User: The target is a bacterial CopC domain-containing protein: MQFMRMTGQALSIGLILSVLSVQALGHSALKGSFPAKGSELNVRPDTISLEFNGPVRLVKFELTVGGNKISTDFLAAAEPLGSYEISVGESSIGQFEADFSIIGADGHLVRDTLSFSVK

The starting minibinder is: DEEEEEEELEELLEDLLEGMDKKDVLKIYEKFKKIEKNSKDPKKGKKEFLKEYGKENPNVKALYDYLEKNDMWDNFGKVFHKVVKKLMQ

This is the structural model for those sequences.
Amino acid sequence: MQFMRMTGQALSIGLILSVLSVQALGHSALKGSFPAKGSELNVRPDTISLEFNGPVRLVKFELTVGGNKISTDFLAAAEPLGSYEISVGESSIGQFEADFSIIGADGHLVRDTLSFSVK
Amino acid sequence: DEEEEEEELEELLEDLLEGMDKKDVLKIYEKFKKIEKNSKDPKKGKKEFLKEYGKENPNVKALYDYLEKNDMWDNFGKVFHKVVKKLMQ
């Protein structure tokens, strides 16, 4: 009997936190990436991977290191895709920023940034 | 709201046209000028041209699909002119 009362209070707190987490996952937005957002790597990646919550049309992908533009093999896809892999051209180490844009399943434009560093 | 929708279209056009070969952007621009001179229904003519062009150009296909999905064809002409002028000076 007493065990169940204490667990009831803990479940209420957990539910509030779960609702906040669902808000972060509920958009046509980046589900995950390699490199991960905010990560620090010891080796420059040959590719950047973007995983989305569903099919999206990637319409812009621009990569910089320390403010200098880096070439990639990005080309707009003919059809929406759930994930993208983009080859990274020659670059120095430093602070990487990928600025990208998608058209989500709802037909709206979303602009976002992926940042990571390489030492 | 219509002002917010036009701003999104402008941003989309900036992103799509900046990623295109400038020769393709100019080709579309010049074709639109011809359609405006020669067509009884320039809006329909531009729509049909973009549909056909989009078969071979993914950025144009994305633009066409966006304009259809969001019903932005009435707004497209002036926003396209604005963005091309900005990109080409």

Where do they meet?

Expert: Binder helices 1 and 4 lie against target strands bearing R57, V59, K60, I103, H108, L109 and R111, and against neighboring loops. All structures and binding effects here are computed predictions, not experimental findings.

User: The first trial makes E8Y and L12K. Binder E8 hydrogen-bonds to target H108 and the L109 backbone, while L12 rests on I103 and L109. Is this variant predicted to bind more weakly than the start, or more strongly?

Expert: Far more weakly, by prediction. No reliable pose emerges. Losing the hydrogen bonds and putting charge on a hydrophobic patch could each hurt.

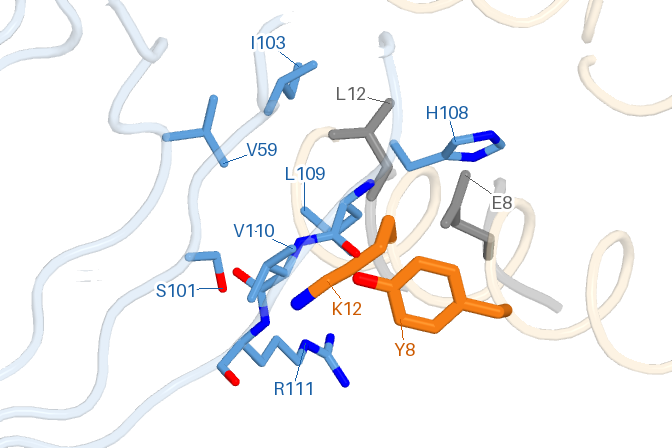
E8Y and L12K overlaid on the earlier pose near I103, H108 and L109, with old side chains gray, new ones orange and target residues blue. In every panel, a dashed line is a polar contact in that particular model; only those that persist from model to model count as bonds in the text.

User: Binder E11 forms a salt bridge with target R111, and N70 hydrogen-bonds to the G107 backbone. Are E11M and N70Q expected to leave the target bound more firmly?

Expert: Yes, more firmly, as modelled, and this becomes the current lead. M11 loses the salt bridge but keeps its packing and backbone hydrogen bond with R111. Q70 bonds to the backbones of both D106 and G107, so its longer reach may help, though neither substitution is tested alone.

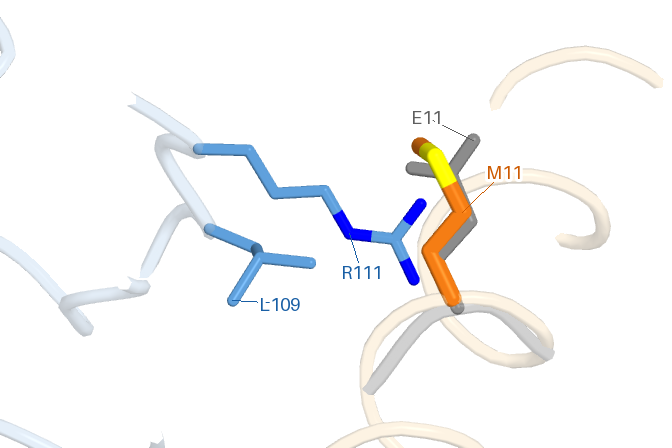
E11M beside target L109 and R111.

User: Binder D65 pairs with target R57. Does D65N improve predicted binding, or is it a liability?

Expert: It's a severe predicted liability, leaving the binder's placement uncertain. Asparagine is similar in size but neutral, which suggests that the charge opposite R57 matters.

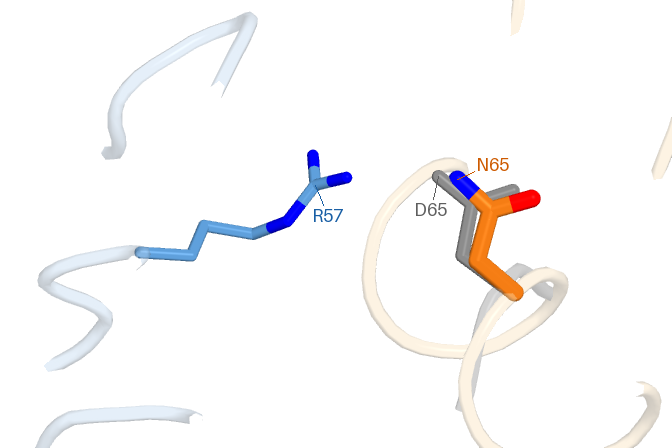
D65N overlaid on the earlier pose beside target R57.

User: Binder E14 makes a salt bridge with target R111. What does E14Q do to predicted affinity?

Expert: Nothing meaningful; computed affinity holds steady, and E14 stays. Q14 hydrogen-bonds to R111, perhaps enough because binder D15 also offers that arginine a negative charge.

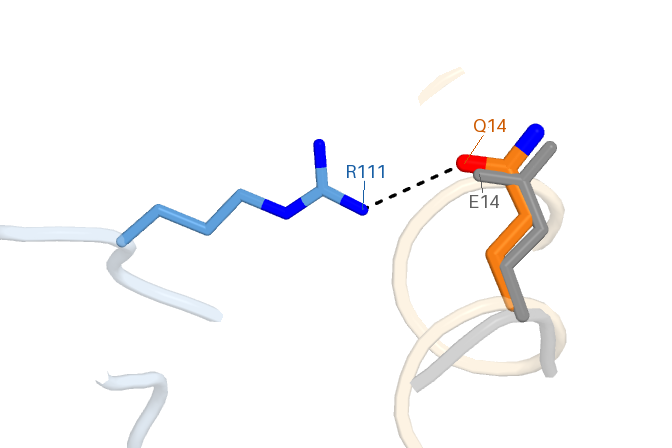
E14Q beside target R111.

User: Binder E8 bonds to target H108 and L109, and P58 sits against A76. Is E8R with P58R expected to bind more weakly than the current lead, or more strongly?

Expert: Much more weakly, as computed. R58 bonds to the A76 backbone and contacts A78, but R8 only grazes L109. The lost E8 bonds plausibly outweigh the contacts gained here and elsewhere.

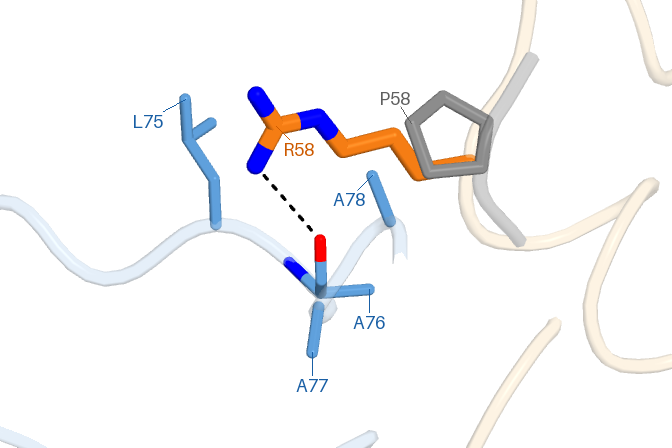
P58R near target A76, A77 and A78.

User: Binder K61 lies near target R57, another positive charge. I'm curious whether K61R gives a firmer modelled hold.

Expert: No, the expected hold is about as firm, so K61 stays. R61 just brushes R57, A78 and E79, apparently adding little while keeping the same charge.

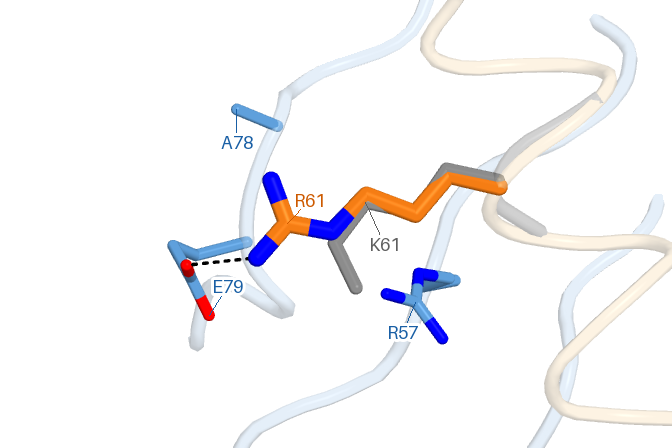
K61R near target R57, A78 and E79.

User: Binder L16 contacts target V59, and E18 sits near the similarly charged E62. Do L16K and E18R help or hurt?

Expert: They hurt badly in the prediction, with no dependable bound arrangement. Burying lysine against V59 is a plausible cause, but R18 could also repel target K60.

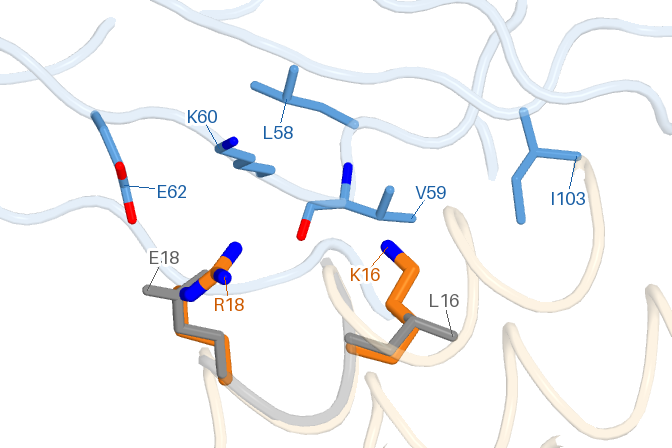
L16K and E18R overlaid on the earlier pose near target V59, K60 and E62.

User: Binder K43 and K44, in helix 3, make no lasting target contact. What do K43E and K44E do to computed affinity?

Expert: Predicted affinity hardly moves, and neither is kept. The glutamates also stay clear of the target, which probably explains the tolerance.

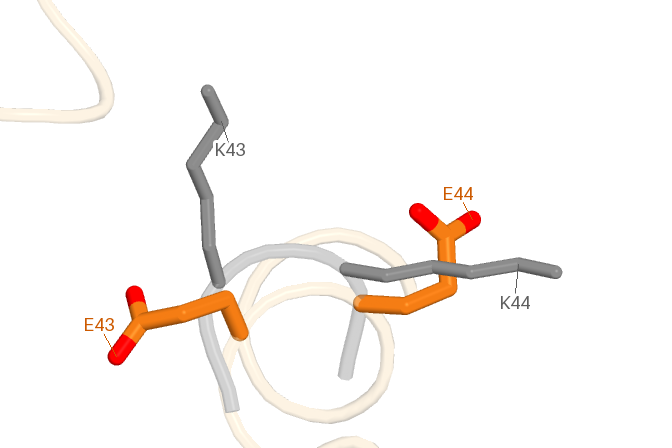
K43E and K44E, with no target residue close enough to draw.

User: Binder M11 lies against target R111, and L16 against V59. Is M11F with L16M predicted to bind more weakly or more strongly?

Expert: Far more weakly, as modelled. With no trustworthy pose, contacts cannot explain it. Both substitutions remain hydrophobic, so shape may matter at one or both positions.

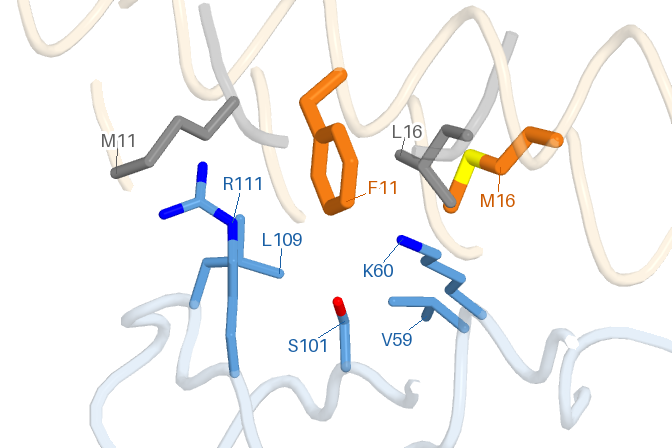
M11F and L16M near target V59, L109 and R111.

User: Binder E18 faces the negative target E62. Is E18Q expected to leave the target held more firmly?

Expert: No, about as firmly in the model, so E18 remains. Q18 hydrogen-bonds to E62, but the original repulsion may have cost little.

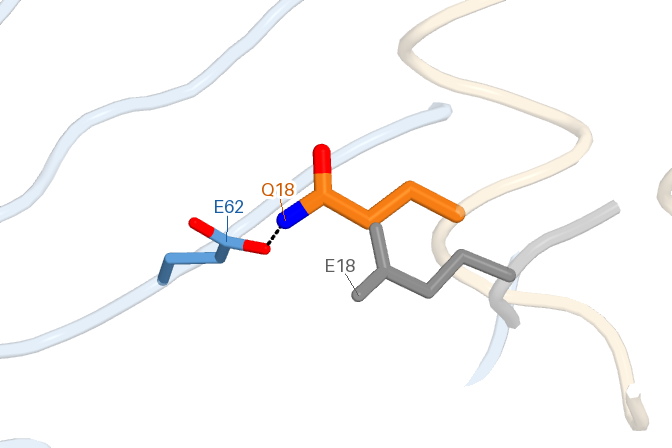
E18Q beside target E62.

User: Binder K69 leans on target D106 and G107, and Q70 bonds to their backbones. Are K69M and Q70E an improvement or a liability?

Expert: A large liability, as computed. M69 scarcely reaches G107, E70 scarcely reaches D106, and binder L12 loses contact with L109. Glutamate's side chain cannot donate hydrogen bonds as glutamine's does, and D106 may repel the more negative patch.

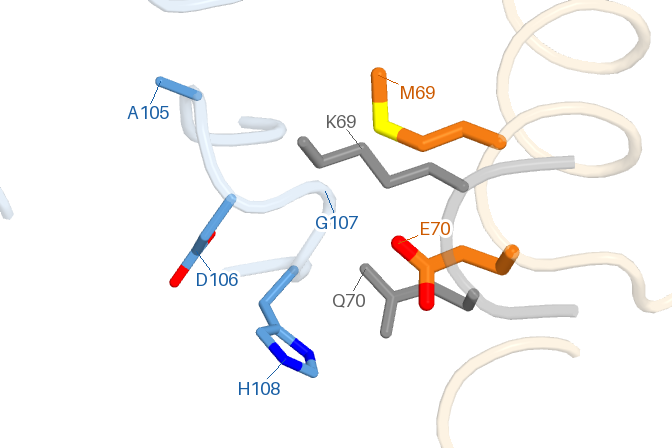
K69M and Q70E near target D106 and G107.

User: Binder E8 engages target H108 and L109, while M11 engages R111. What do E8D and M11F do to modelled affinity?

Expert: They lower predicted affinity sharply. F11 keeps the R111 contacts, but D8 has no stable partner, and binder A62 and Q70 lose contacts too. Aspartate may be too short despite its matching charge, although F11 could share the blame.

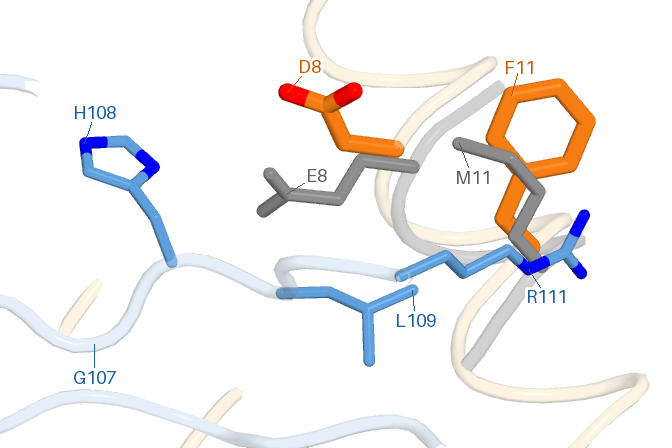
E8D and M11F near target H108, L109 and R111.

User: Binder M11 rests on target R111, and K37 in helix 2 has no regular partner. Is M11E with K37E expected to bind more weakly or more strongly?

Expert: Probably neither; the predictions are roughly equal, and the current lead stands. E11 regains its salt bridge, while E37 stays off the interface. This suggests that N70Q supplied most of the earlier gain.

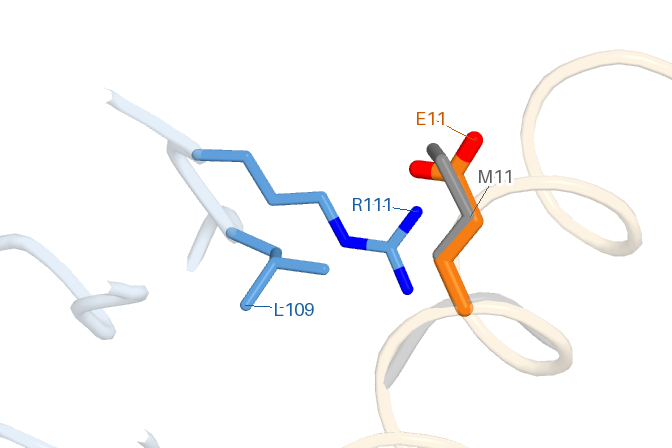
M11E beside target L109 and R111.

User: Binder A62 touches target R57, and Y66 touches G107. Do A62Y and Y66H make the predicted grip firmer?

Expert: No, the modelled grip is much looser. Y62 reaches I103 and bonds to the G107 backbone, but H66 loses contact, the binder shifts, and E8 loses its hydrogen bonds. The bulky tyrosine may displace the binder, though H66 could contribute.

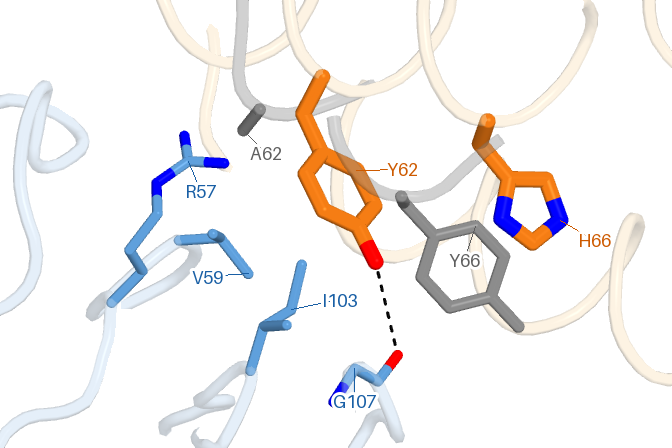
A62Y and Y66H near target R57, I103 and G107.

User: Binder G19, in helix 1, has no persistent target contact. Does G19M improve computed binding, or is it a liability?

Expert: It improves predicted binding and joins the current lead. M19 settles against target K60 and F74, probably filling space that glycine leaves empty. Binder D15 also gains packing on S101, and E18 a salt bridge with K60, though that bridge appears in some much poorer variants too.

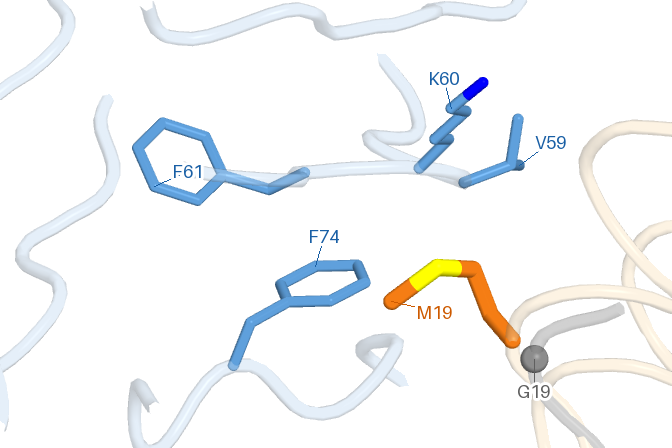
G19M near target K60 and F74.

User: Binder E14 still pairs with target R111. What does E14P do to predicted affinity?

Expert: It lowers expected affinity greatly, and no convincing pose remains. Since glutamine is tolerated here, proline's disruption of helix 1 is a likelier cause than the lost charge.

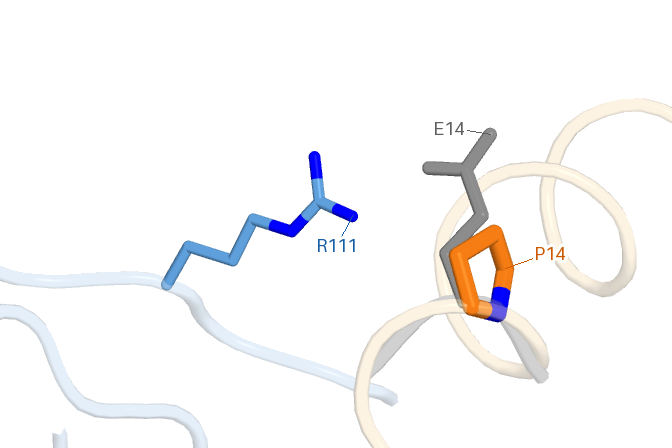
E14P overlaid on the earlier pose beside target R111.

User: Binder E8 bonds to target H108 and L109, and A62 contacts R57. Is E8L with A62W expected to bind more weakly than the current lead, or more strongly?

Expert: Much more weakly, the prediction says. L8 keeps the packing without the hydrogen bonds. W62 adds contact with I103, but binder D15 loses its K60 salt bridge and P58 leaves A76. Missing bonds, crowding or both could be responsible.

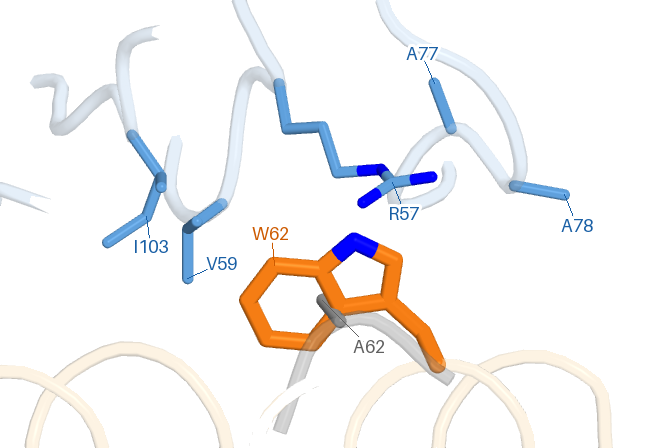
A62W near target R57 and I103.

User: Which design is best overall?

Expert: The one carrying E11M, G19M and N70Q, predicted to bind far better than the start, with a confidently modelled interface: DEEEEEEELEMLLEDLLEMMDKKDVLKIYEKFKKIEKNSKDPKKGKKEFLKEYGKENPNVKALYDYLEKQDMWDNFGKVFHKVVKKLMQ

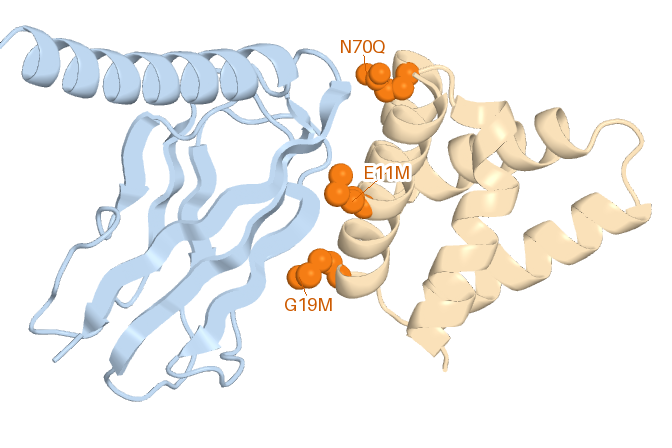
The final complex, with the target pale blue, the binder pale orange and the side chains changed by E11M, G19M and N70Q as orange spheres.

User: What does this target want from a binder?

Expert: The predictions favor hydrophobic packing bordered by well-placed polar groups. The clearest evidence supports a negative charge at binder position 65, opposite target R57, and methionine at 19, against K60 and F74. Paired substitutions point to glutamate at 8 for H108 and L109, glutamine at 70 for the D106 and G107 backbones, and leucines at 12 and 16 over I103, L109 and V59. Binder D15 bridges K60 and R111, but is never varied.

Binder position 11 appears to accept methionine or glutamate, 14 and 18 accept glutamine, and 61 accepts arginine. The predictions disfavor proline at 14 and neutralizing D65. Less certainly, they argue against lysine on the hydrophobic patch, aromatics at 11 or 62, added negative charge near target D106, and new contacts won at the expense of E8's hydrogen bonds.